Student: The target is an AraC-type DNA-binding domain-containing protein from an unclassified Pantoea: MVDSQKIIEGLTDWINLRLSEPLTIDKIAHRSGYTKWHLQRMFRRVKGTTLIAYIRNQRLEKAYAELLQTADSLSTVAQRNGFNSPESFSRAFTQRFILTPTEFRRIHNSAD

The starting nanobody, numbered sequentially like the target, is: EVQLVESGGGLVQAGGSLRLSCVASGIPFDGGANAWYRQPPGNERDWVATILPSFEVYADSVKGRFTVSRDNAKNTLYLQMNSLEPEDTATYYCWDMRRRIWGQGTLVTVSS

Predicted structure:
């Protein structure tokens, strides 16, 4: 378990530097040196979530930052973060953050 | 009822440091997005920093000088401000995205 924690921490560090790239379980397993099955079980045990759910959550947080730091369209932000459509992005973002991406940007840009 | 109360503002000389706190009452911080914004005198409210479960994001004007952190056990959001400049003079506001609430603000004045 201690060794598993170090392995998963190193893997998440590697993943978080590459969130804009295609990240398949095959690529991640190859990097880790474990089979896909063993990696996914070890990841769930250490992080309490699936590898796929972890990557999706990290991408949503990255999209949050992109909405604050850029004027890129919602379509561009969605594509960069691996969402199939602006609609699927908006639903996932709103479920995670309660505000729609559009409303969030409006609040960020508001003056009172 | 949920409230956010900022504290730690005051008068400081340029080059100095200040640590702001924001305490949540009622329902604790839940690991979502919490942020600091600021409103310079006579100007619009600007985003400063956001803390997310996986990382922190900073406005370009404060990168390397400000650090956002969160202590969920104490229900407290922090902003450590170093190398303060007169342009950092503003009322600083704590924000909870999920609950859509703002604090009352704490005034920071940086003298030259």
């Amino acid at each position: 378990m201690v060794d598993s924690q170090k392995i998963i921490e190193g893997l998440t560090d590697w993943i978080n530097l590459r969130l804009s790239e295609p990240l398949t379980i095959d690529k991640i397993a190859h990097r880790s040196g474990y089979t896909k099955w063993h990696l996914q079980r070890m990841f769930r045990r250490v992080k309490g979530t699936t590898l796929i759910a972890y990557i999706r959550n990290q991408r949503l947080e990255k999209a949050y930052a992109e909405l604050l730091q850029t004027a890129d369209s919602l379509s561009t932000v969605a594509q960069r973060n691996g969402f199939n459509s602006p609609e699927s992005f908006s639903r996932a973002f709103t479920q995670r953050f309660i505000l729609t991406p559009t409303e969030f940007r409006r609040i960020h840009n508001s003056a009172d | 009822e949920v409230q956010l109360v900022e504290s730690g503002g005051g008068l400081v000389q340029a080059g100095g440091s200040l640590r702001l706190s924001c305490v949540a009452s009622g329902i604790p911080f839940d690991g979502g997005a919490n942020a600091w914004y600021r409103q310079p005198p006579g100007n619009e409210r600007d985003w400063v920093a956001t803390i997310l479960p996986s990382f922190e994001v900073y406005a370009d004007s404060v990168k390397g000088r400000f650090t956002v952190s969160r202590d969920n056990a104490k229900n407290t959001l922090y902003l450590q401000m170093n190398s303060l400049e007169p342009e950092d003079t503003a009322t600083y506001y704590c924000w909870d995205m999920r609950r859509r609430i703002w604090g009352q603000g704490t005034l920071v004045t940086v003298s030259s």

Tutor: Every structure, gain and loss here is computed rather than measured.

Student: Binder S54 hydrogen-bonds to target Q58 and E61, and binder V57 touches target A65 and Q69. Is S54R with V57L enhancing, neutral or detrimental for affinity?

Tutor: Detrimental, by prediction. No reliable binding arrangement emerges, and neither replacement can be singled out.

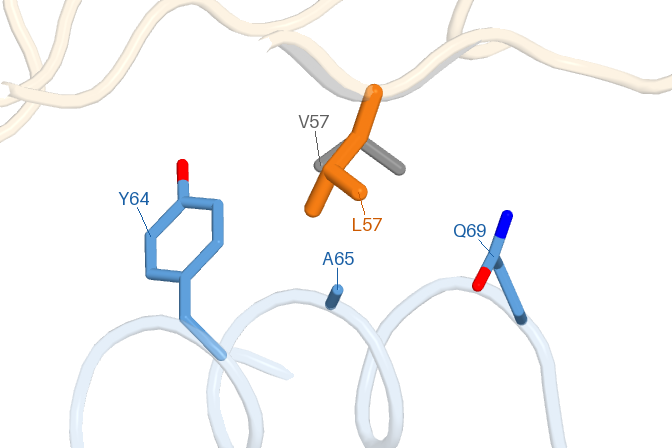
V57L is shown with target Y64, A65 and Q69, with the old side chain gray, the new orange and the target blue. Dashes in these pictures mark polar contacts in a single prediction; the description keeps to bonds found in a majority of the models.

Student: Binder L52 lies against target E61, Y64 and F97, and binder P53 against E61. Is the L52F, P53G variant a weaker or stronger partner?

Tutor: Much weaker, the prediction suggests, with no clear placement. Trading rigid proline for glycine may loosen CDR2.

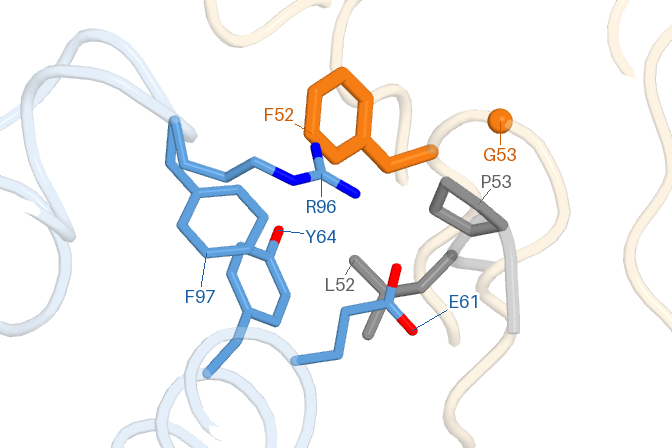
L52F and P53G are shown with target E61, Y64, R96 and F97.

Student: In CDR1, A33 touches target Y64. Does A33G make a better binder?

Tutor: No, a worse one is predicted, and its position is uncertain. Alanine's methyl group probably offers that ring useful packing.

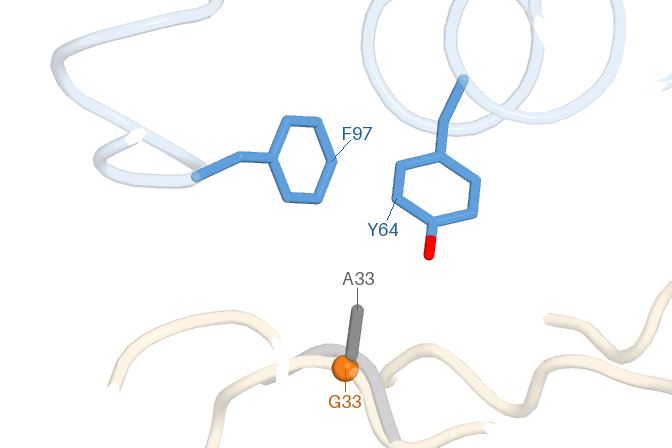
A33G is shown with target Y64 and F97.

Student: L52V and S54G shrink the leucine on target E61, Y64 and F97 and the serine bonded to target Q58 and E61. Does the binder attach better?

Tutor: No, it is expected to attach far less well, with no settled fit. Shorter side chains may leave gaps. The start remains the running best.

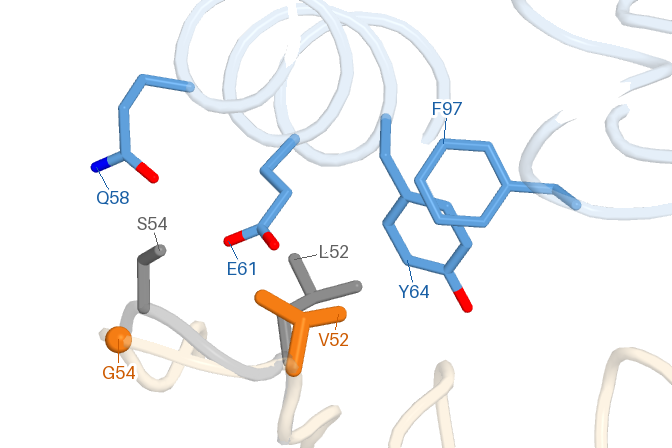
L52V and S54G are shown with target Q58, E61, Y64 and F97.

Student: L52W enlarges that same leucine, while A59V changes a CDR2 residue without steady contact. How would you classify the effect?

Tutor: Enhancing, by prediction, and this becomes the running best. W52 meets target Y64, F97 and F104, and V59 reaches target Q69. The binder shifts: its T50 hydrogen-bonds to target Y64, its Y37 meets target I107, and its W47 trades target H108 for A65. Binder A33 and P53 lose their contacts. Tryptophan's broad ring plausibly suits the aromatic patch, though valine may contribute too.

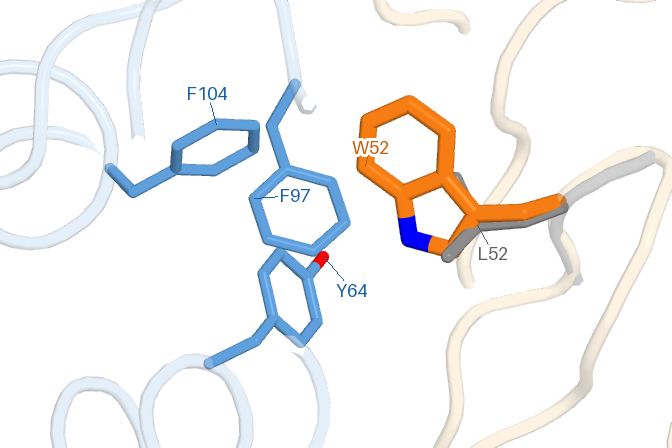
L52W is shown with target Y64, F97 and F104.

Student: Binder F55 now touches target E61 and F97, binder V57 target Y64 and A65, and binder M97 target I98, L99 and F104. Is the F55L, V57S, M97L variant weaker or stronger?

Tutor: Much weaker in the modelling, which finds no dependable complex. Losing a ring, adding polarity and branching a flexible chain could each disturb hydrophobic packing.

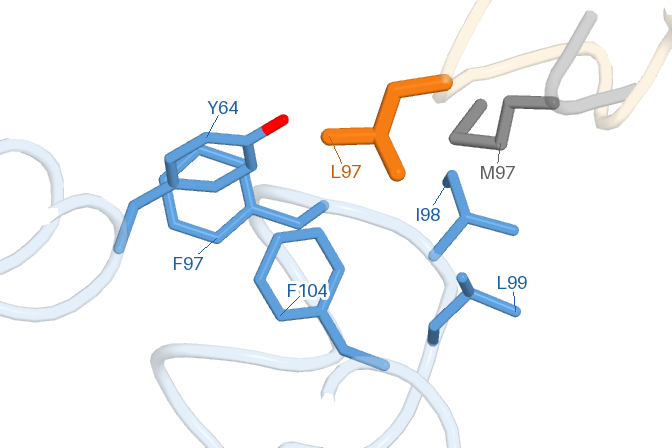
M97L is shown with target Y64, F97, I98, L99 and F104.

Student: Binder Y58 grazes target Q69, binder V59 rests on it, and W95 in CDR3 covers target F104 and I107. Do Y58S, V59S and W95L improve the binder?

Tutor: No, it is predicted to be far worse, with its docking unresolved. All three side chains shrink, probably removing packing surface.

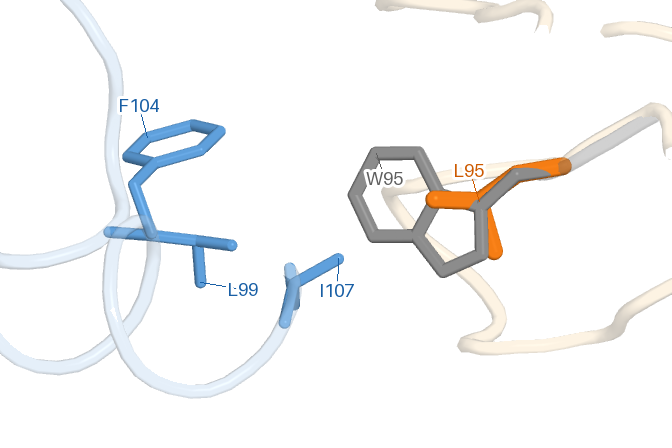
W95L is shown with target L99, F104 and I107.

Student: Binder T50 bonds to target Y64, binder F55 touches target E61 and F97, and binder V59 meets target Q69. Is attachment better after T50F, F55S and V59I?

Tutor: No, predicted attachment is far poorer, with no trustworthy arrangement. Phenylalanine cannot keep threonine's hydrogen bond, and serine cannot replace a ring, so either may hurt.

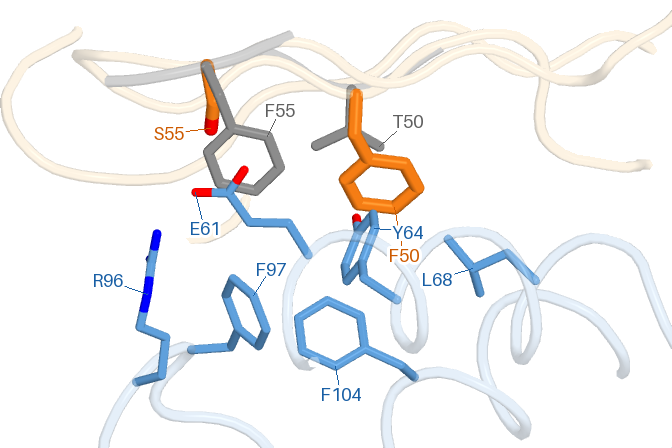
F55S and T50F are shown with target E61, Y64, L68, R96, F97 and F104.

Student: Binder E56 has no lasting contact, while binder M97 lies on target I98, L99 and F104. Are E56T and M97I together enhancing, neutral or detrimental?

Tutor: Strongly detrimental, as computed, leaving the contacts uncertain. Branched isoleucine may fit less well than flexible methionine, but its effect isn't isolated.

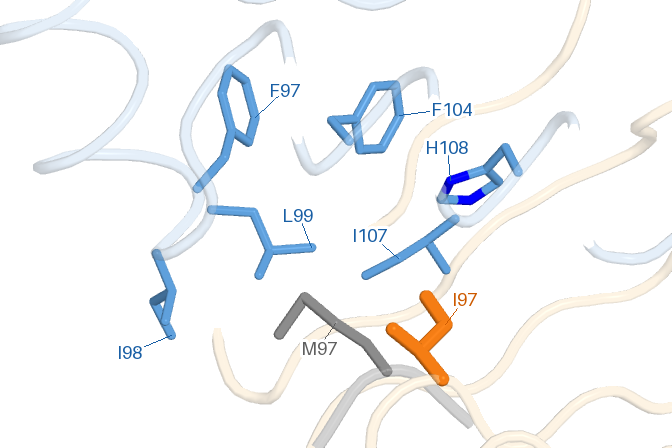
M97I is shown with target F97, I98, L99, F104, I107 and H108.

Student: T50N, F55G and Y58L alter, respectively, the bond to target Y64, the ring on target E61 and F97, and a faint touch on target Q69. Weaker or stronger?

Tutor: Much weaker by prediction, without a convincing fit. Losing the F55 ring is again one possible cause.

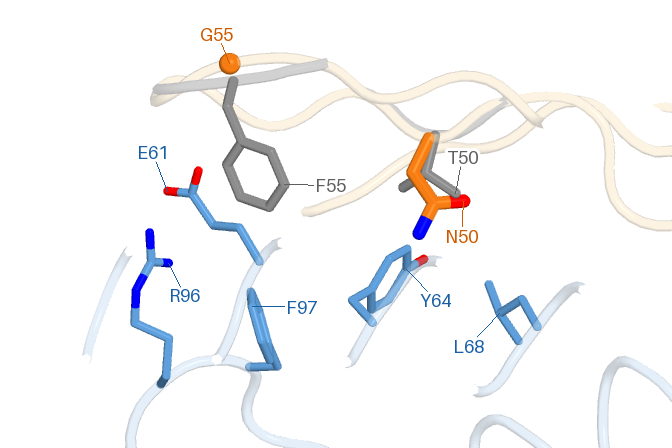
T50N and F55G are shown with target E61, Y64, L68, R96 and F97.

Student: Binder A33 now lacks steady contact, and binder M97 still meets target I98, L99 and F104. Do A33G and M97I make a better binder?

Tutor: No, a worse one is predicted. I97 keeps target L99 and F104 but loses I98, which binder R98 picks up. Binder Y37 also loses target I107. Methionine may span this patch better, although A33G hurt by itself earlier.

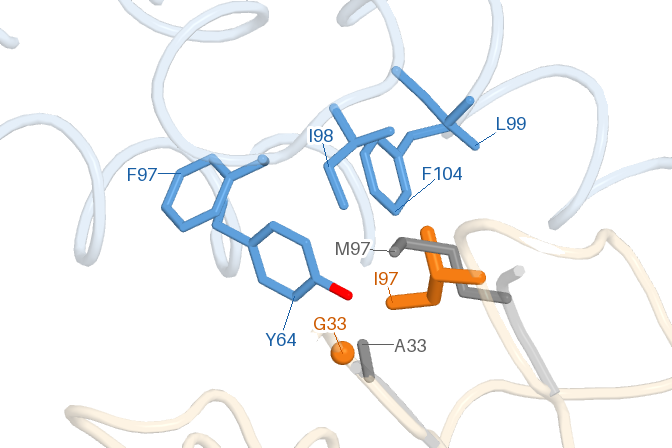
M97I and A33G are shown with target Y64, F97, I98, L99 and F104.

Student: P28 in CDR1 makes no stable target contact. Does the binder attach better after P28T?

Tutor: No, less well, as modelled. Threonine makes none either, so contacts don't explain the loss.

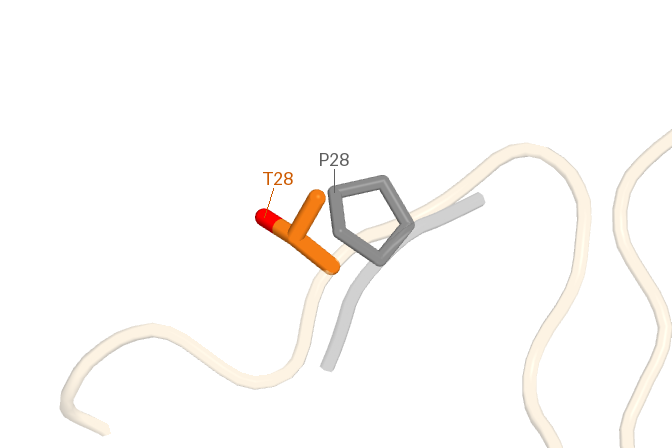
P28T is shown with no target residue close enough to draw.

Student: Binder V57 sits against target Y64 and A65. How would you classify V57P?

Tutor: Enhancing, by prediction, so it joins the running best. Proline keeps only Y64, which binder F55 now also touches. Its constrained backbone may settle CDR2 around that tyrosine.

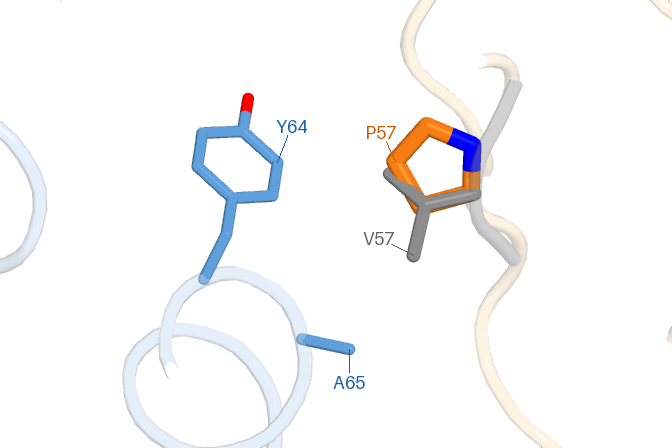
V57P is shown with target Y64 and A65.

Student: Binder T50, W52 and F55 all touch target Y64, and the two rings between them reach target E61, F97 and F104. Is the T50N, W52Y, F55L variant weaker or stronger?

Tutor: Much weaker, the prediction suggests, and it cannot be placed reliably. The replacements probably disrupt the fit around Y64.

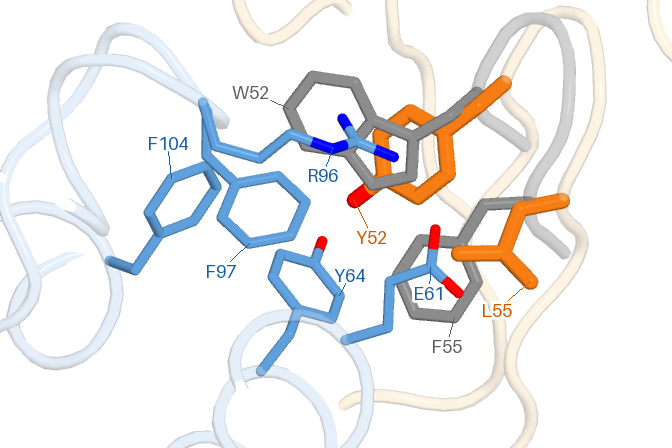
W52Y and F55L are shown with target E61, Y64, R96, F97 and F104.

Student: F29 and G32 in CDR1 and S54 in CDR2 currently lack steady contacts. Do F29L, G32D and S54D make a better binder?

Tutor: Yes, they are predicted to, and all three join the running best. D54 forms a salt bridge with target R96, D32 brushes target I98, and L29 has no lasting contact. The charge pairing is a plausible reason, but no variant isolates it.

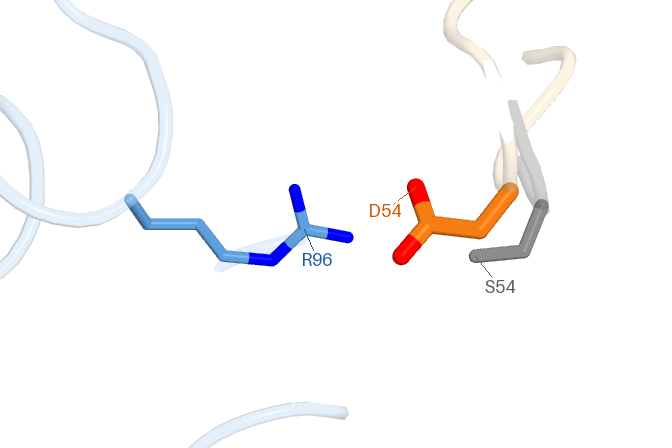
S54D is shown with target R96.

Student: Binder P53 and R98 have no steady target contact at this point. Is attachment better after P53G and R98A?

Tutor: No, it is expected to be far poorer, with no clear docking. Contacts don't explain this, but both variants containing P53G fare badly, suggesting that loop rigidity matters.

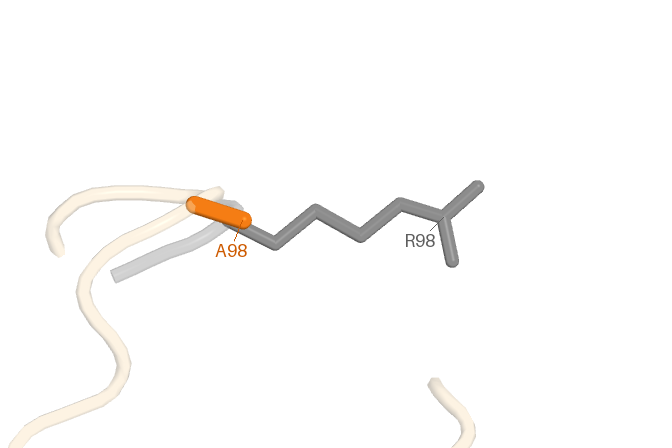
R98A is shown with no target residue close enough to draw.

Student: Which design is best overall?

Tutor: The one carrying F29L, G32D, L52W, S54D, V57P and A59V: EVQLVESGGGLVQAGGSLRLSCVASGIPLDGDANAWYRQPPGNERDWVATIWPDFEPYVDSVKGRFTVSRDNAKNTLYLQMNSLEPEDTATYYCWDMRRRIWGQGTLVTVSS

It is predicted to bind far better than the start, with moderate confidence in its interface.

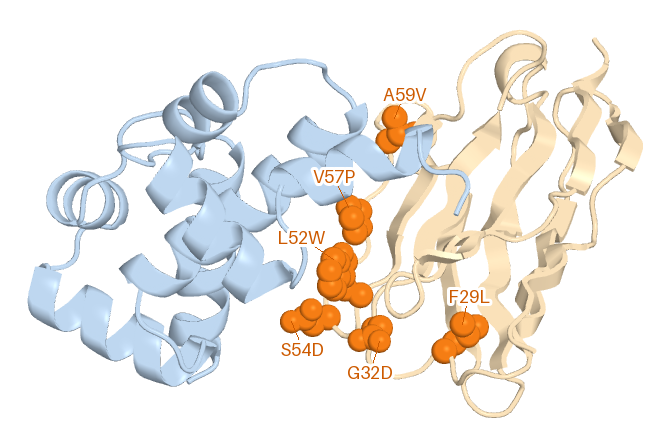
The final complex shows the target in pale blue, the binder in pale orange and the changed side chains as orange spheres.

Student: What does this target want from a binder?

Tutor: The predictions favor aromatic and hydrophobic packing around target Y64, F97 and F104. In CDR2, that means large rings at 52 and 55, a small hydrogen-bonding threonine at 50 and proline at 57. In CDR3, bulky W95 covers target F104 and I107, while flexible M97 spans target I98, L99 and F104. Framework Y37, W47 and W102 extend the packing, and binder V59 meets target Q69. Opposite charges pair binder D54 with target R96, and binder R100 with target E103.

The predictions disfavor shrinking the rings at 52, 55 and 95, replacing T50 or branching position 97, though that evidence comes from combined replacements. They also favor keeping binder P28, A33 and probably P53, even without steady target contacts.